The starting design is a nanobody that sits against a bacterial DUF7668 domain-containing protein, holding it through CDR2 and CDR3. All structures and binding effects here are computed, not measured.

Target sequence: MSSEAADIPALRDGSTERPIPSAWRPLIREICGALARGDHGLSTIDAPHLEPVSAATAAHTRDSVRDYGATLVELPEQSWESSVCIWQGSRWTALVDLWSAEEGRSDLVLSLLVTPLDAGENEFRFEVHMVYTP

Starting nanobody: QWQLVESGGGLVQAGGSLRLSCTASGFTFSDRHMGWYRQTAGNEREWVAAILRGGKTKYADSVKGRFTISRDNAKNTVYLQMNSLKPEDTAVYYCAARDADVKLINDEYPYWGQGTPVTVSS

The predicted pose of the binder on its target:
Amino acid sequence: MSSEAADIPALRDGSTERPIPSAWRPLIREICGALARGDHGLSTIDAPHLEPVSAATAAHTRDSVRDYGATLVELPEQSWESSVCIWQGSRWTALVDLWSAEEGRSDLVLSLLVTPLDAGENEFRFEVHMVYTP
Amino acid sequence: QWQLVESGGGLVQAGGSLRLSCTASGFTFSDRHMGWYRQTAGNEREWVAAILRGGKTKYADSVKGRFTISRDNAKNTVYLQMNSLKPEDTAVYYCAARDADVKLINDEYPYWGQGTPVTVSS
Repeated sequence: MSSEAADIPALRDGSTERPIPSAWRPLIREICGALARGDHGLSTIDAPHLEPVSAATAAHTRDSVRDYGATLVELPEQSWESSVCIWQGSRWTALVDLWSAEEGRSDLVLSLLVTPLDAGENEFRFEVHMVYTP
Repeated sequence: QWQLVESGGGLVQAGGSLRLSCTASGFTFSDRHMGWYRQTAGNEREWVAAILRGGKTKYADSVKGRFTISRDNAKNTVYLQMNSLKPEDTAVYYCAARDADVKLINDEYPYWGQGTPVTVSS
């Protein structure tokens, strides 16, 4: 959660990488915390703005983390320094660097799709796309 | 200014081996994902292998089990060990680097070497 003076907006400025908006960060931290607990389906998150995770997506996430060989940890504030979002024309892709006990910043990336719920910039729907290595 | 310089290419008979090297300067090597691509005349560059900044490796299906990518951060060098070479491996091989902060799937590599030619005769 950022201060009012450091608030980072969700910009619709094309294919430019931007910092993760301040408004998204609490839910993203919750998502990463669930992943660190091994909850790849995000079943322990009670958030109305988060789309349910399909069994296929949960299985792919589990396999990606296992194949990479990481013990994921809670998302530290340092991740906001490297994590980005990109406006794709109708929604954003958020690309969040996951962190591991072994490495600090890992090479695993959480990809989220973020859709504005109105013409404004204050309400968003989140969907887990995938966890991958670039 | 930055530079990537490939070496180790040449002519080899099918079934043989070559080891390609790519030495980097002018940027922090240990913070980069490194890759090898190859290209035949008139075709787009084809991805061959990658090694991430953390050491995880990835290979195109056509080279799995025959090629091994590795890196030596102390020497700013990435290697491609190519074993069991086939005539279809004939190409110019390019080393590429990208910043680990750039995260898109299938991202273009902004830094490229000059290429080293490899010819595999039958």

Numbering runs sequentially along each chain, without an antibody scheme. In the binder's CDR2, Leu52, Arg53 and Gly54 gather around Asp107 in a target loop, Lys56 lies against the target's helical Tyr68, and Lys58 hydrogen-bonds to target Thr133 and Pro134. In CDR3, Arg98 also reaches target Pro134, Asp101 and Lys103 form salt bridges with target Arg105 and Asp97 respectively, and Leu104 rests on target Ile86. This design is the current lead until a variant improves on it.

Problem: What does H33Y+L52I, spanning CDR1 and CDR2, do to binding?

Solution: Predicted affinity falls. In the current lead, His33 only grazes target Asp107 and Pro134, while Leu52 fits against target Asp107 and Thr133. The variant cannot be placed reliably, so its contacts cannot tell us which replacement is responsible.

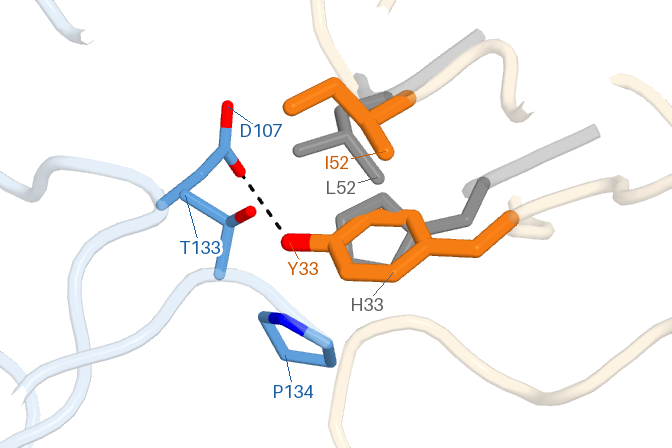
H33Y+L52I near target Asp107, Thr133 and Pro134, with old side chains gray, new ones orange and target residues blue. These views use one predicted model apiece and draw its polar contacts as dashes; the text goes by what most predictions agree on, which may be fewer bonds.

Problem: How does H33I+K103R fare?

Solution: It is predicted to be severely damaging, and no dependable pose emerges. Binder Lys103 ordinarily lies against target Leu95, pairs with target Asp97 and hydrogen-bonds to the backbone of target Ser82. Arginine keeps the charge but may be too broad here, although H33I could also be to blame.

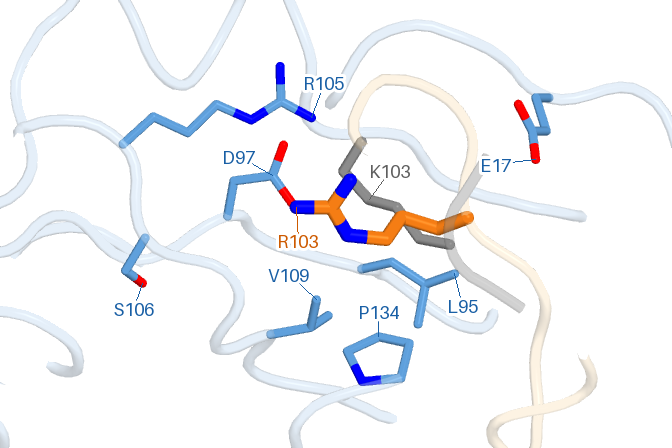
K103R among target residues including Leu95, Asp97 and Arg105.

Problem: What follows from R53I+D101E?

Solution: By the model, the variant is far less likely to bind. Binder Arg53 and Asp101 form salt bridges with target Asp107 and Arg105 respectively. Isoleucine removes one charge and glutamate extends the other, but without a trustworthy pose neither effect can be traced.

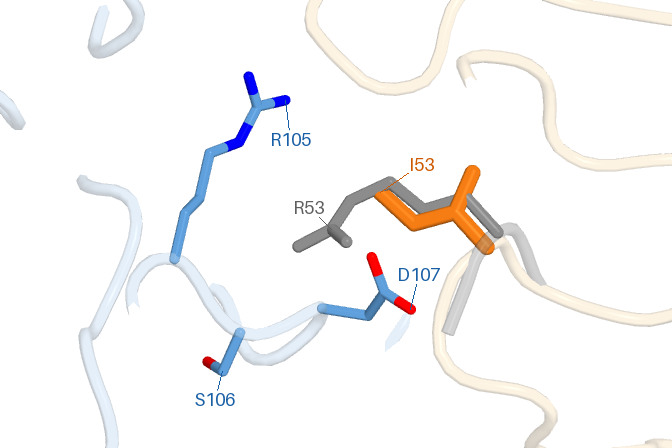
R53I laid onto the current lead's pose, beside target Arg105, Ser106 and Asp107.

Problem: Does K56R+I105P change the picture?

Solution: The pair is predicted to be tolerated, with binding about the same, and is not kept. Arg56 leans on target Tyr68 as lysine does, while its hydrogen bond moves along the target backbone from Asp67 to Tyr68. Binder Pro105 packs against target Tyr132, which isoleucine only brushes, but binder Arg98 loses its packing with target Pro134. These changes may cancel.

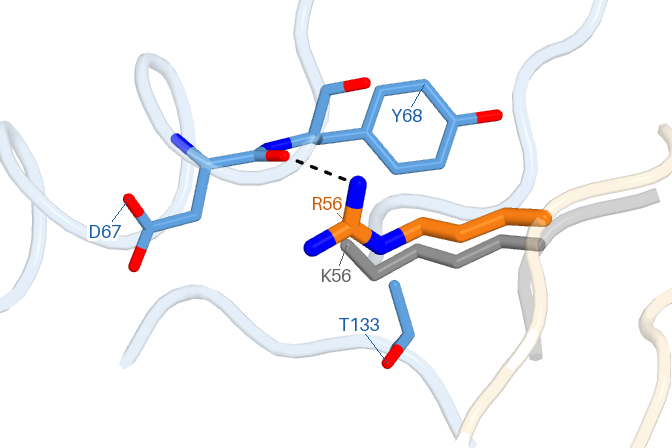
K56R beside target Asp67, Tyr68 and Thr133.

Problem: What happens when G55T adds a side chain within CDR2?

Solution: Predicted affinity rises sharply, and this becomes the current lead. Gly55 has no lasting target contact, whereas the backbones of binder Thr55 and Lys56 now both hydrogen-bond to target Asp107, and Lys56 also packs against it. Threonine is less flexible than glycine and may hold the loop in a shape that suits the aspartate. The gain comes even though binder Arg53 loses its salt bridge and binder Arg98 its packing.

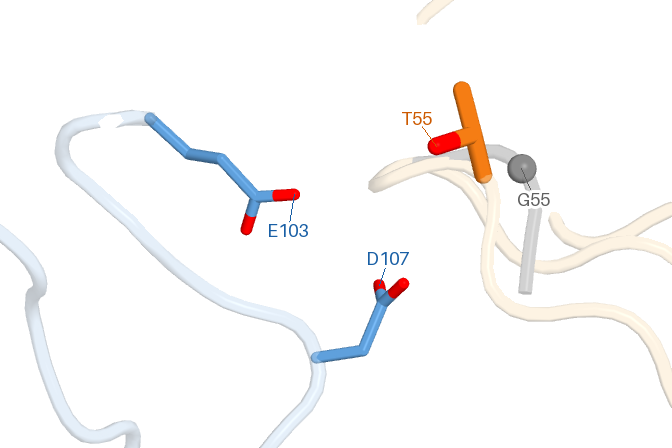
G55T with target Glu103 and Asp107.

Problem: With Thr55 in place, what does G54A+K56R do?

Solution: The variant is predicted to bind more tightly, and both replacements are carried forward. Ala54 keeps glycine's backbone hydrogen bond to target Asp107 and adds packing against target Ser106 and Asp107. Arg56 retains lysine's contacts with target Tyr68 and Asp107, leaves target Thr133, and hydrogen-bonds to the target backbone at Asp67 and Tyr68. Binder Arg53 also gains a backbone bond to target Asp107. This comparison alone cannot divide the credit.

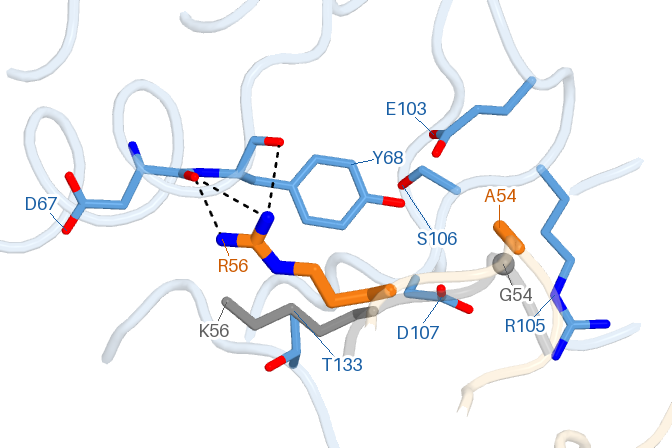
G54A+K56R with target residues including Asp67, Tyr68, Ser106 and Asp107.

Problem: What is the effect of R32F in CDR1?

Solution: It is predicted to be advantageous and joins the current lead. Neither arginine nor phenylalanine touches the target consistently here. Binder Arg98 gains a hydrogen bond to the backbone of target Pro134, so the effect may be indirect, but the contacts do not really explain it.

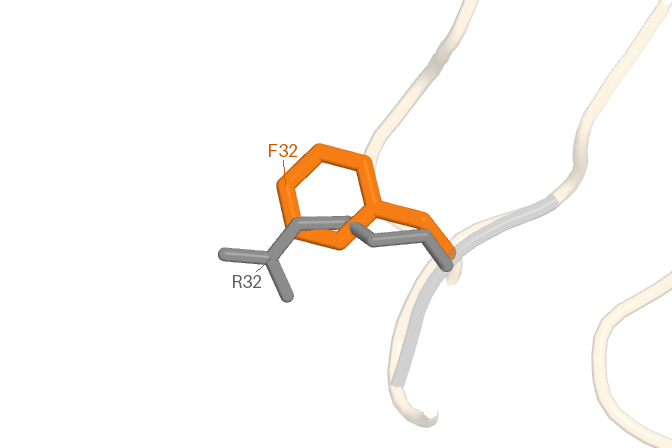
R32F, with no target residue near enough to draw.

Problem: How does L52I+V102L, a pair of aliphatic replacements, compare?

Solution: Predicted affinity falls steeply, and the model finds no convincing placement. In the current lead, Leu52 rests against target Asp107 and Val102 scarcely reaches target Glu17. Isoleucine branches nearer the backbone and might disturb CDR2, but its effect is not isolated.

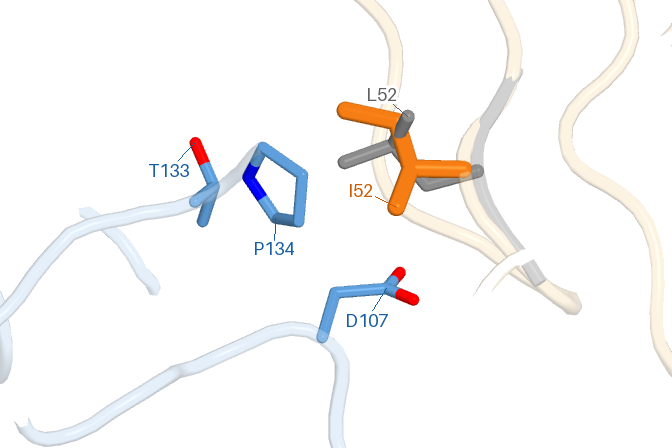
L52I superimposed on the current lead's pose, near target Asp107, Thr133 and Pro134.

Problem: What if A54G restores the original glycine?

Solution: The variant is predicted to bind more weakly, so Ala54 stays. Glycine keeps the backbone bond to target Asp107 but gives up packing against target Ser106 and Asp107. That aspartate also loses its bond from the backbone of binder Arg53 and its packing with binder Arg56. Alanine's methyl group therefore seems to contribute in its own right, perhaps by steadying its neighbors.

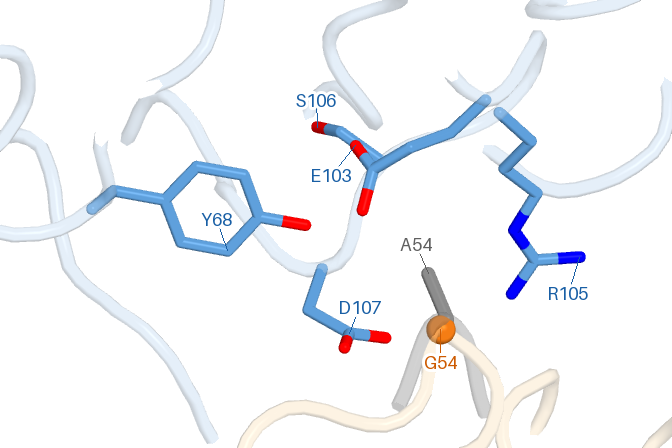
A54G near target Tyr68, Glu103, Arg105, Ser106 and Asp107.

Problem: How does CDR3 respond to two aromatic rings, R98F+L104Y?

Solution: They are predicted to be very damaging. Phe98 loses arginine's hydrogen bond to target Pro134 and finds no stable substitute. Tyr104 keeps leucine's contacts with target Glu17 but leaves Ile86 on the target's strand. The nanobody shifts and its Thr55 loses the bond to target Asp107, suggesting that trouble in CDR3 can spread to CDR2.

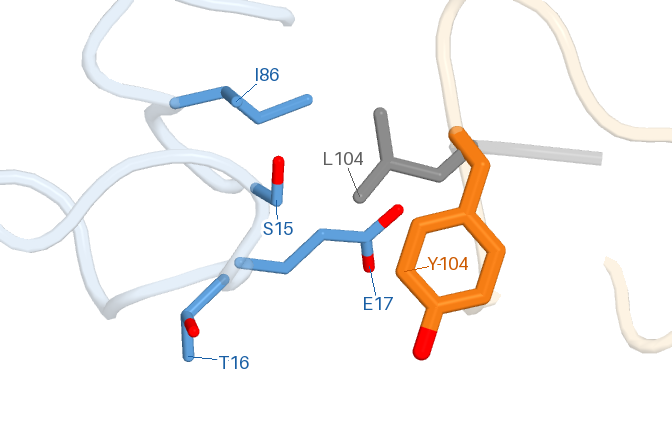
L104Y with target Ser15, Thr16, Glu17 and Ile86.

Problem: And the combination L52I+L104Y?

Solution: Binding is predicted to be much weaker, with no reliable pose to inspect. The two binder leucines normally pack against target Asp107 and against target Glu17 and Ile86, respectively. Every variant containing either replacement fares poorly, though neither is tested alone.

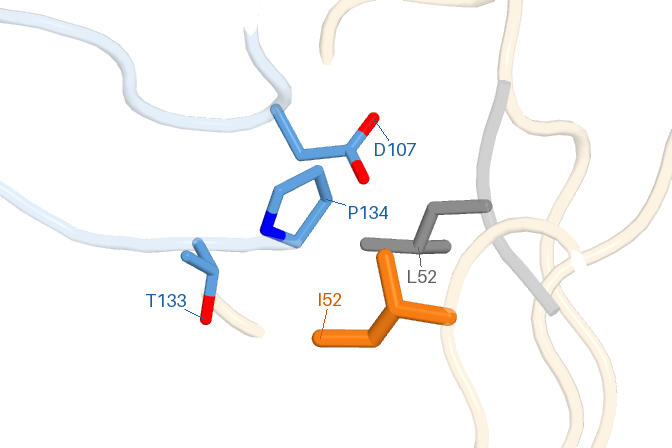
L52I beside target Asp107, Thr133 and Pro134.

Problem: What does a neutral, polar side chain do in R53Q?

Solution: The model makes binding far less likely and cannot settle on a pose. Despite their like charges, binder Arg53 lies against target Arg105 in the current lead and hydrogen-bonds to its backbone, while its own backbone bonds to target Asp107. Glutamine would relieve the repulsion but may lack the reach to keep this arrangement.

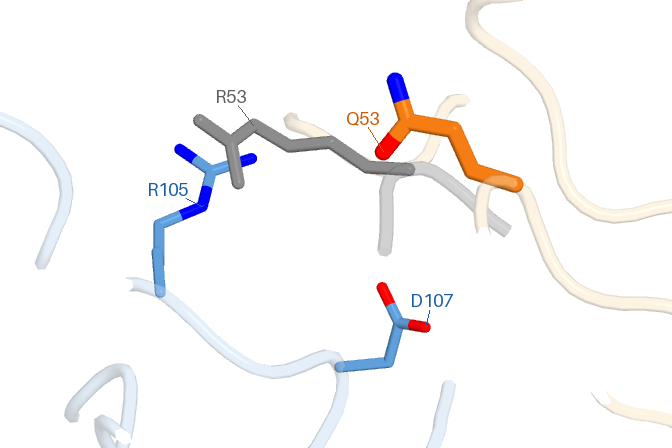
R53Q with target Arg105 and Asp107.

Problem: Where does D101G in CDR3 take the design?

Solution: Predicted affinity falls. Binder Asp101 forms a salt bridge with target Arg105 while sitting near the like-charged target Asp97. Glycine merely skims target Glu17 and Arg105. The bridge probably outweighs the repulsion, and extra loop flexibility may also carry a cost.

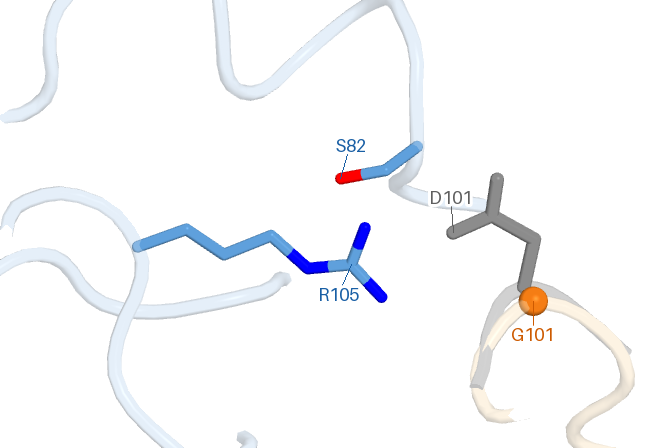
D101G near target Ser82 and Arg105.

Problem: What comes of exchanging two charges for leucines in K58L+D101L?

Solution: The exchange is predicted to be highly damaging, and the variant's position is uncertain. Leucine's side chain can reproduce neither the hydrogen bonds from binder Lys58 to target Thr133 and Pro134 nor the salt bridge to target Arg105. Either loss could contribute.

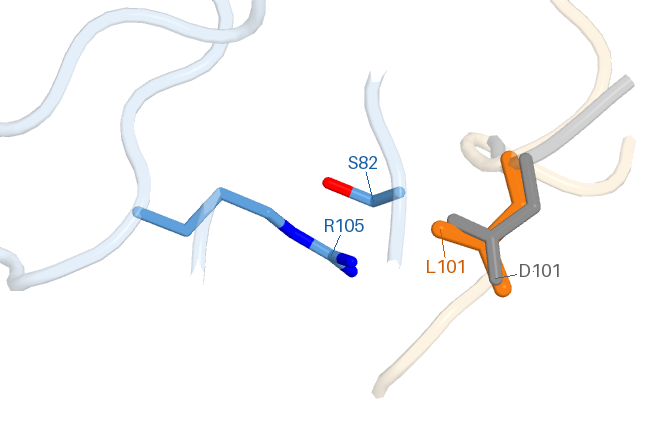
D101L beside target Ser82 and Arg105.

Problem: How does L52Y suit CDR2?

Solution: The variant is predicted to bind far more weakly. Tyrosine keeps leucine's packing against target Asp107, adds target Thr133 and hydrogen-bonds to the backbone of target Pro134. Yet binder Arg53, Thr55 and Arg56 all lose their backbone bonds to target Asp107. The larger ring apparently gains its contacts at the expense of the surrounding loop.

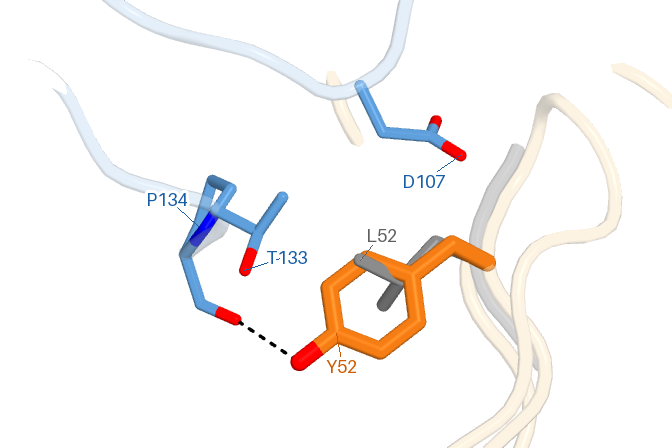
L52Y with target Asp107, Thr133 and Pro134.

Problem: What should we expect from R56V+D101W?

Solution: Predicted affinity drops a long way. Val56 still touches target Tyr68 but loses arginine's contacts with target Asp67 and Asp107, and binder Ala54 stops packing against the latter. Trp101 exchanges the salt bridge with target Arg105 for packing and a backbone hydrogen bond. The new contacts seem a poor trade, though the two replacements cannot be separated.

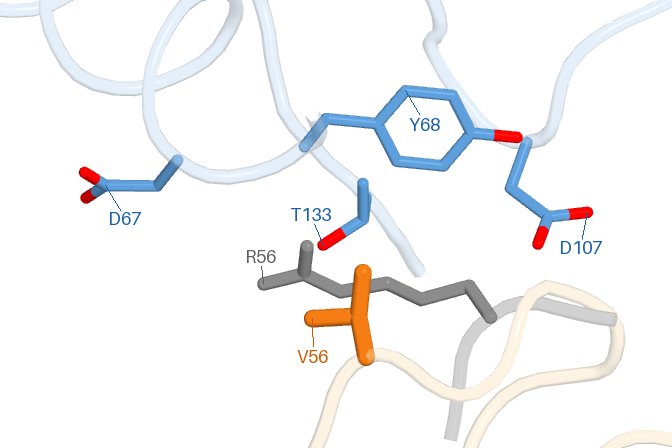
R56V near target Asp67, Tyr68, Asp107 and Thr133.

The best design overall carries R32F+G54A+G55T+K56R. It has a confidently modelled interface and is predicted to bind far more tightly than the start.

Final nanobody: QWQLVESGGGLVQAGGSLRLSCTASGFTFSDFHMGWYRQTAGNEREWVAAILRATRTKYADSVKGRFTISRDNAKNTVYLQMNSLKPEDTAVYYCAARDADVKLINDEYPYWGQGTPVTVSS

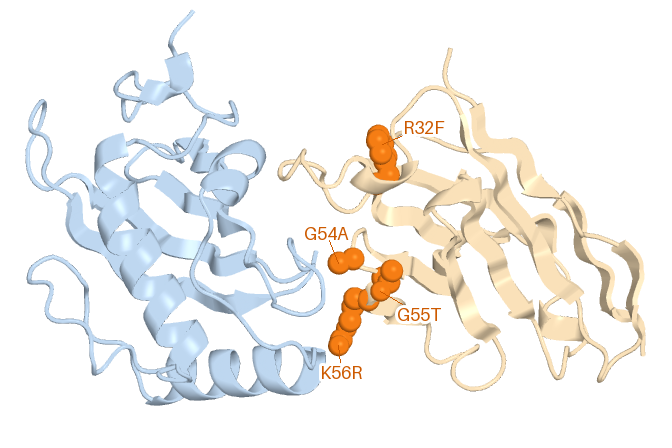
The final complex, with the target pale blue, the binder pale orange and side chains that differ from the start as orange spheres.

What, then, does this target want? The predictions favor a CDR2 whose backbone, from position 53 to 56, hydrogen-bonds to target Asp107. They prefer alanine at 54 and threonine at 55 to glycine, with a modestly sized leucine at 52 and arginine at 53. Binder position 56 suits a long, positive side chain against target Tyr68, and phenylalanine is favored at 32 for unclear reasons.

In CDR3, the predictions favor aspartate at 101 opposite target Arg105. On the weaker evidence of paired replacements, they also support keeping binder Lys58 and Arg98 at the target's C-terminus, Lys103 at target Asp97, and Leu104 on target Ile86. They argue against trading these charged contacts for hydrophobic ones, and against added bulk that costs CDR2 its backbone hold on target Asp107.